A phenylalanine lies exposed on a strand of the target, a cold-shock protein from Pseudomonadota, amid other aromatic side chains and loops bearing charged residues. A 93-residue helical minibinder covers this surface. All structures and binding effects described here come from computation, and none is an experimental result.

Target sequence: MATGTIKFFSVDKGFGFIMPSDGSREVFVHVTDLRGESVTAGQKVSYDVSTCEPENPTLLKAVNVKPI

Starting binder: SNEELERLLREILEIIERTRSKREFARAIIDFVNKLVRQAEYLERVLGESGEMYIKVAKALPFMLEANIEKMSLEELVRLHRDIIRDFIEEVQ

This is the structural model for those sequences.
Amino acid sequence: MATGTIKFFSVDKGFGFIMPSDGSREVFVHVTDLRGESVTAGQKVSYDVSTCEPENPTLLKAVNVKPI
Amino acid sequence: SNEELERLLREILEIIERTRSKREFARAIIDFVNKLVRQAEYLERVLGESGEMYIKVAKALPFMLEANIEKMSLEELVRLHRDIIRDFIEEVQ
């Protein structure tokens, strides 16, 4: 489990990015991983990291994203 | 640099417009993403420059492909990725 802040979220495109609290690279989030929550830039969230592209393990996405 | 990334973004935009199947579209996206990851690694390890924008693009395109390839037509995939790519072009200008 990690924490971060929503950098932006595009409702029209269904994705956004999270700025991790530890200063690491921004993490992708898809609308389906918000579990029905509505988020805007600046919202603090908790999340888990997952890879969907095993050939590129530096390409991480956020799953199980929750406001905190 | 952002100038090189902008040029690459305009190149993939042209390529996806010419794809004629989802398989061809997916291959184009994946090949482009692999190129971006390699370029980001070069920038960071060799030149000491930031590869952040390269990696940001390299996340958005294939994850959006993965999320939508089963439910969207080729035309819908191309339109969605065109809009995403155009937004990135504006961001790096």

Binder helix 3 lies across target F15, F17, F28 and H30. Helix 2 reaches target R25, N56 and L59, while helix 4 meets target K13 and F15. Residues belong to the binder unless marked as the target's. Each variant is made from, and compared with, the working design, the best one so far.

The first variant, A67V, replaces an alanine resting against target H30. Computed binding goes down. The binder can no longer be placed with confidence, so contacts offer no explanation, though a branched side chain may fit poorly beside the histidine.

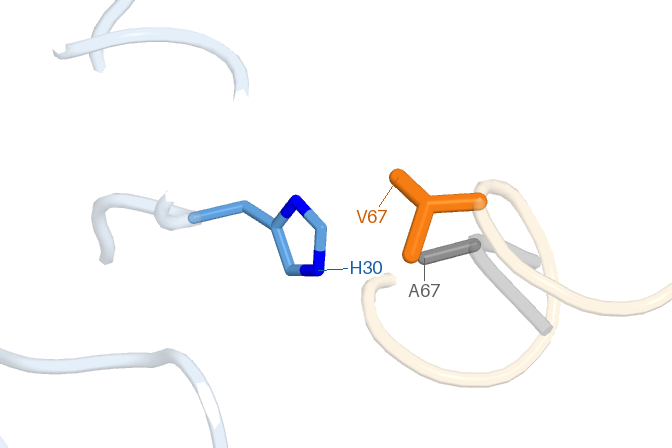
A67V beside target H30, with the old side chain gray, the new one orange and the target blue. Dashes in these pictures mark polar contacts in a single prediction; only those that persist from model to model count as bonds in the text.

K59Q swaps a helix 3 lysine that touches target F17 and L59 and hydrogen-bonds to the backbone of target E26. The result is a large predicted gain, and Q59 enters the working design. Glutamine hydrogen-bonds to the backbone of both target E26 and L60 while staying against target L59. Its amide can both donate and accept hydrogen bonds, which probably lets it bridge the two segments.

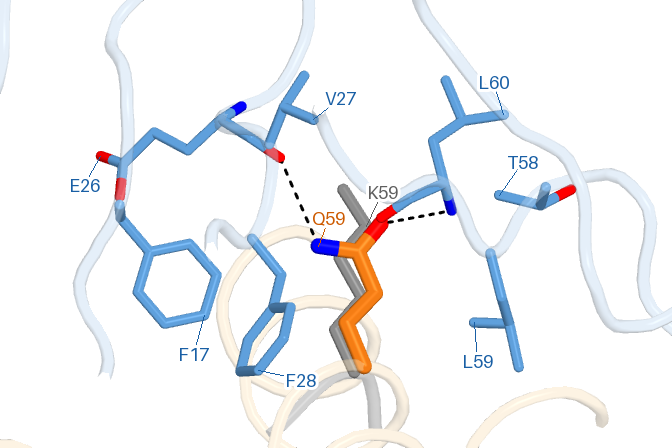
K59Q among target F17, E26, L59 and L60.

G51E alters a loop glycine that grazes target R25, and its companion A60F an alanine lying on target F17 and F28. The calculation strongly disfavors the pair. No reliable arrangement of the complex emerges; the ring may crowd the aromatic surface, or the loop may need glycine's flexibility.

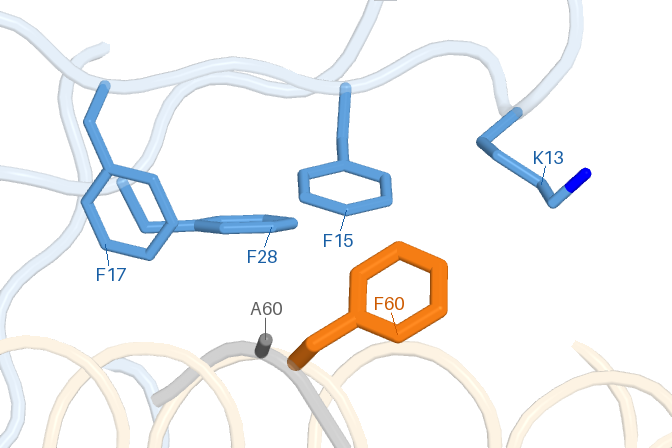
A60F with target F15, F17 and F28.

E52D shortens a helix 3 glutamate that now hardly reaches target R25, while K71R changes a residue with no lasting target contact. This variant is predicted to bind more tightly, and both swaps are kept. D52 lies against target R25 and forms a salt bridge, whereas R71 still has no steady partner. The shorter acid may position its charge better, although neither swap is tested alone.

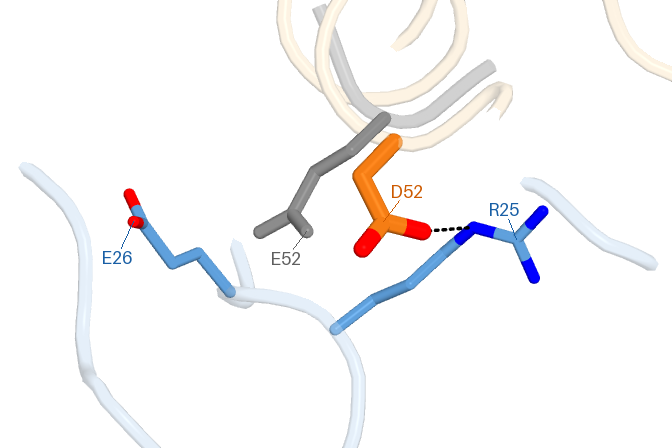
E52D near target R25 and E26.

E44P in helix 2 and D52E replace two acids that each form a salt bridge with target R25. Computed binding drops sharply. P44 loses contact with the target, and E52 only brushes the arginine. The lost charge pairs and proline's disruption of helical hydrogen bonding could both contribute.

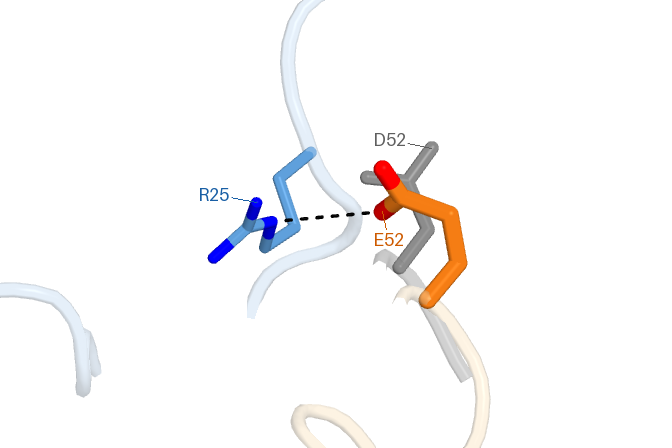
D52E beside target R25.

V33L changes a helix 2 valine at the fringe of target N56 and L59, together with A58P at a helix 3 alanine touching target L59. The variant is expected to be a much weaker binder. P58 keeps its contact, but L33 has no steady one, and N34 and V37 let go of target N56. Proline may distort the helix, or leucine may shift helix 2.

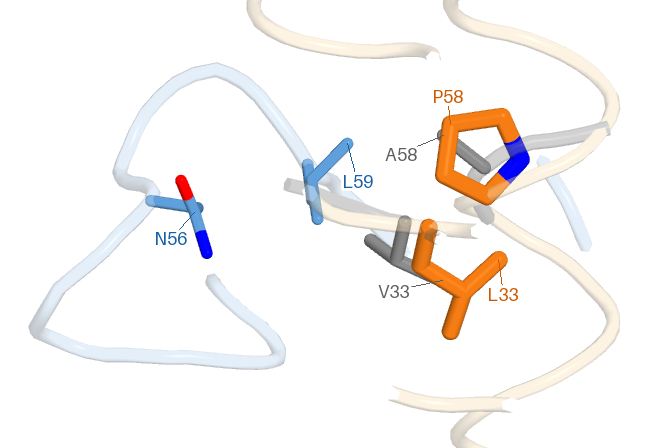
A58P and V33L with target N56 and L59.

Q59I replaces the glutamine bonded to the target backbone, and F63H a helix 3 phenylalanine nestled among target F28, C52, L59, L60 and K61. A large predicted loss follows. I59 touches target F17, F28 and L59 but cannot make glutamine's hydrogen bonds. H63 bonds to the backbone of target L59, yet packs against only target F28 and K61. Each position plausibly receives chemistry less suited to its surroundings.

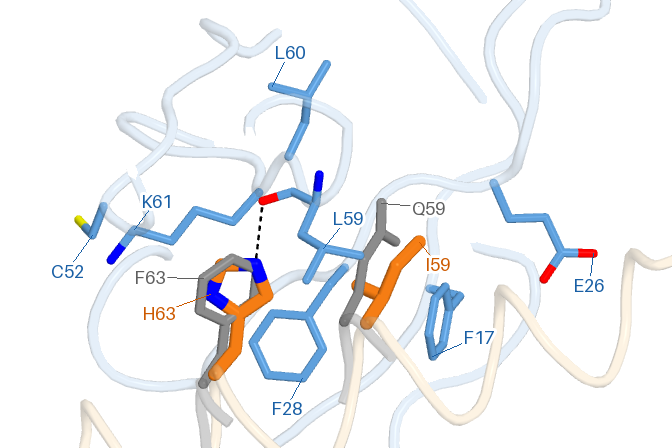
Q59I and F63H among target F17, E26, F28, L59 and K61.

K56Y swaps a helix 3 lysine that rests on target F17, pairs with target E26 and sits near the like charge of target K7. The calculation disfavors it. Tyrosine keeps the packing and hydrogen-bonds to target K7, but forms no salt bridge. Its rigid, bulky ring may be an awkward fit here.

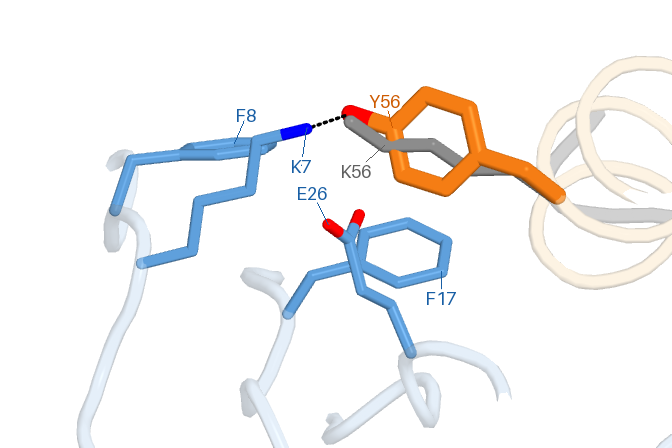
K56Y with target K7, F17 and E26.

P62Y replaces a helix 3 proline in marginal contact with target E53. Computed binding goes up, and Y62 joins the working design. The ring settles against target C52 and L59, and Q59 gains contact with target F17. Added nonpolar packing and a more regular helix are both plausible causes.

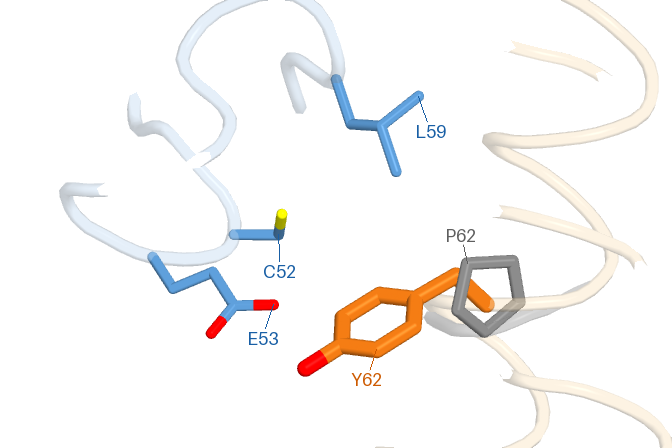
P62Y near target C52, E53 and L59.

F63D puts an acid in place of the ring contacting target F28, C52 and L59 through K61. The variant is predicted to bind far more weakly. Aspartate reaches only target F28, probably leaving the pocket underfilled and burying a charge in largely nonpolar surroundings.

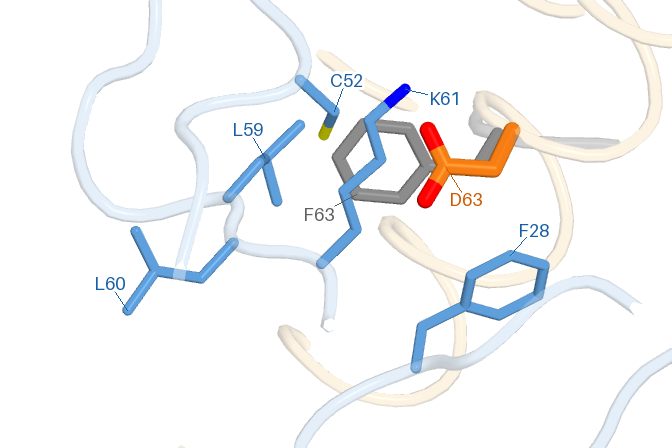
F63D among target F28, C52, L59, L60 and K61.

I55E changes a helix 3 isoleucine lying against target R25 and T58. It brings a predicted loss. Glutamate merely skims target R25, T58 and L59, with no salt bridge to the arginine. The position seems to call for nonpolar packing despite the nearby positive charge.

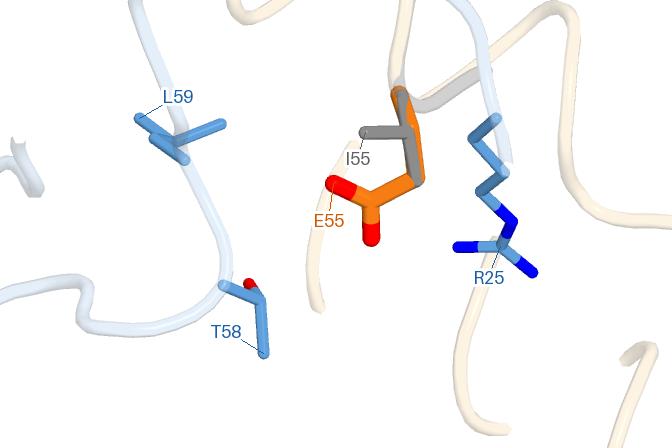
I55E with target R25, T58 and L59.

E49L swaps a loop glutamate that has no consistent partner on the target. Computed binding is essentially unchanged, and the working design keeps E49. Leucine finds no partner either, which probably explains the indifference.

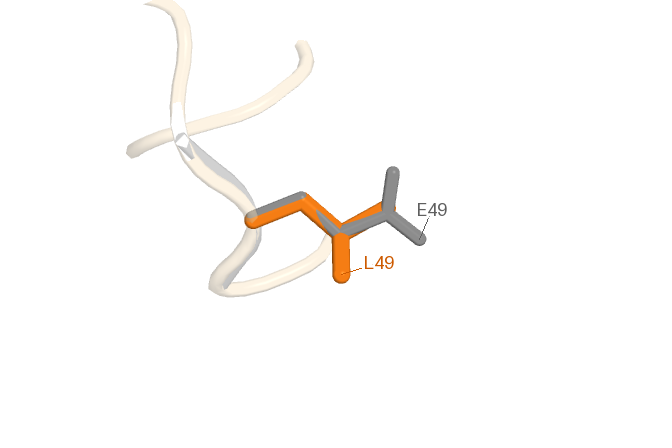
E49L, with no target residue near enough to draw.

F63W enlarges the ring seated among target F28, C52 and L59 through K61. The variant is expected to bind about equally well, so F63 stays. Tryptophan retains those contacts, reaches target T51 and hydrogen-bonds to the backbone of target L60, while E66 loses its salt bridge to target K61. The pocket appears to accept a larger aromatic, with gains and losses perhaps cancelling.

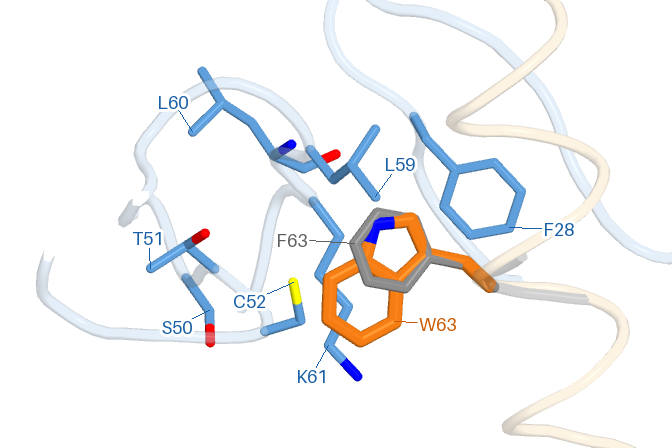
F63W among target F28, T51, C52, L60 and K61.

D52E lengthens the acid paired with target R25, and K56M replaces the lysine touching target F17 and E26. The calculation shows no clear preference, and neither swap is kept. Both salt bridges disappear, though M56 stays against target F17. These bridges may be dispensable, or flexible, nonpolar methionine may compensate for them.

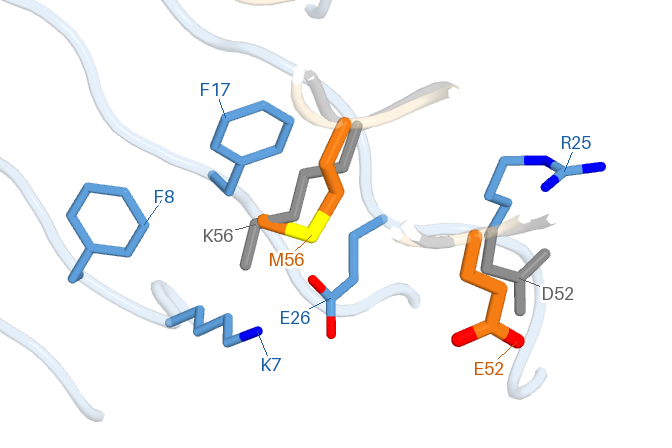
K56M and D52E with target F17, R25 and E26.

In helix 3, M64R replaces a methionine spanning target F15, F28 and H30, while E66K reverses the charge paired with target K61. Computed binding falls steeply. R64 keeps the aromatic contacts and hydrogen-bonds to target H30 and the backbone of target K13, and K66 pairs with target E53. However, Q59 loses its hold on target F17 and the backbone of target E26. That disturbance, or the cost of burying arginine, may outweigh the new bonds.

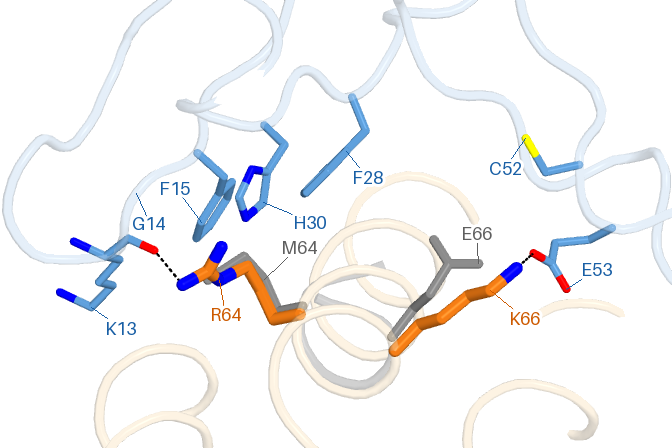
M64R and E66K with target K13, F15, F28, H30 and E53.

F63L replaces the ring in the pocket beside target F28, and D87H a helix 4 aspartate paired with target K13. The predicted loss is large. L63 misses target L59 and L60, H87 trades the salt bridge for contact with target F8, and Q59 again loses its bond to target E26. Poorer filling and the lost charge pair are both candidate causes.

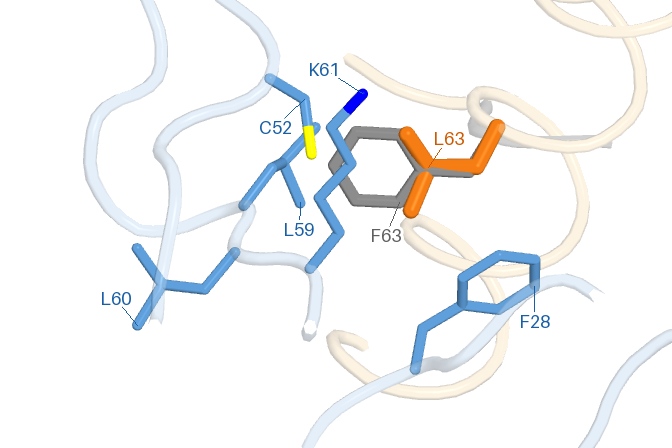
F63L among target F28, C52, L59, L60 and K61.

The best design overall carries E52D, K59Q, P62Y and K71R, and is predicted to bind much more tightly than the start, with a confidently modelled interface.

Final binder: SNEELERLLREILEIIERTRSKREFARAIIDFVNKLVRQAEYLERVLGESGDMYIKVAQALYFMLEANIERMSLEELVRLHRDIIRDFIEEVQ

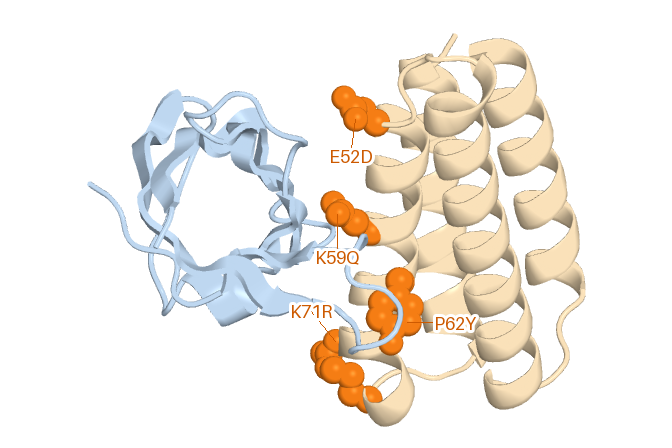
The final complex, with the target pale blue, the binder pale orange and side chains that differ from the start as orange spheres.

Against this target, the predictions favor an interface carried by helix 3. The clearest preferences are glutamine at 59, bridging the backbone of target E26 and L60, and a large aromatic at 63, either phenylalanine or tryptophan, beside target F28. Tyrosine is favored over proline at 62, nonpolar isoleucine over glutamate at 55, and small alanine over valine at 67. Paired swaps suggest, less firmly, keeping A60 small and M64 nonpolar over the target's aromatic rings.

Around the rim, the favored design sets acids at 44 and 52 against target R25, at 66 against target K61 and at 87 against target K13, with K56 facing target E26, although no single salt bridge is shown to be essential. The predictions argue against acids at 55 or 63, tyrosine at 56, and combinations that introduce proline into a helix or break the backbone bonds of Q59.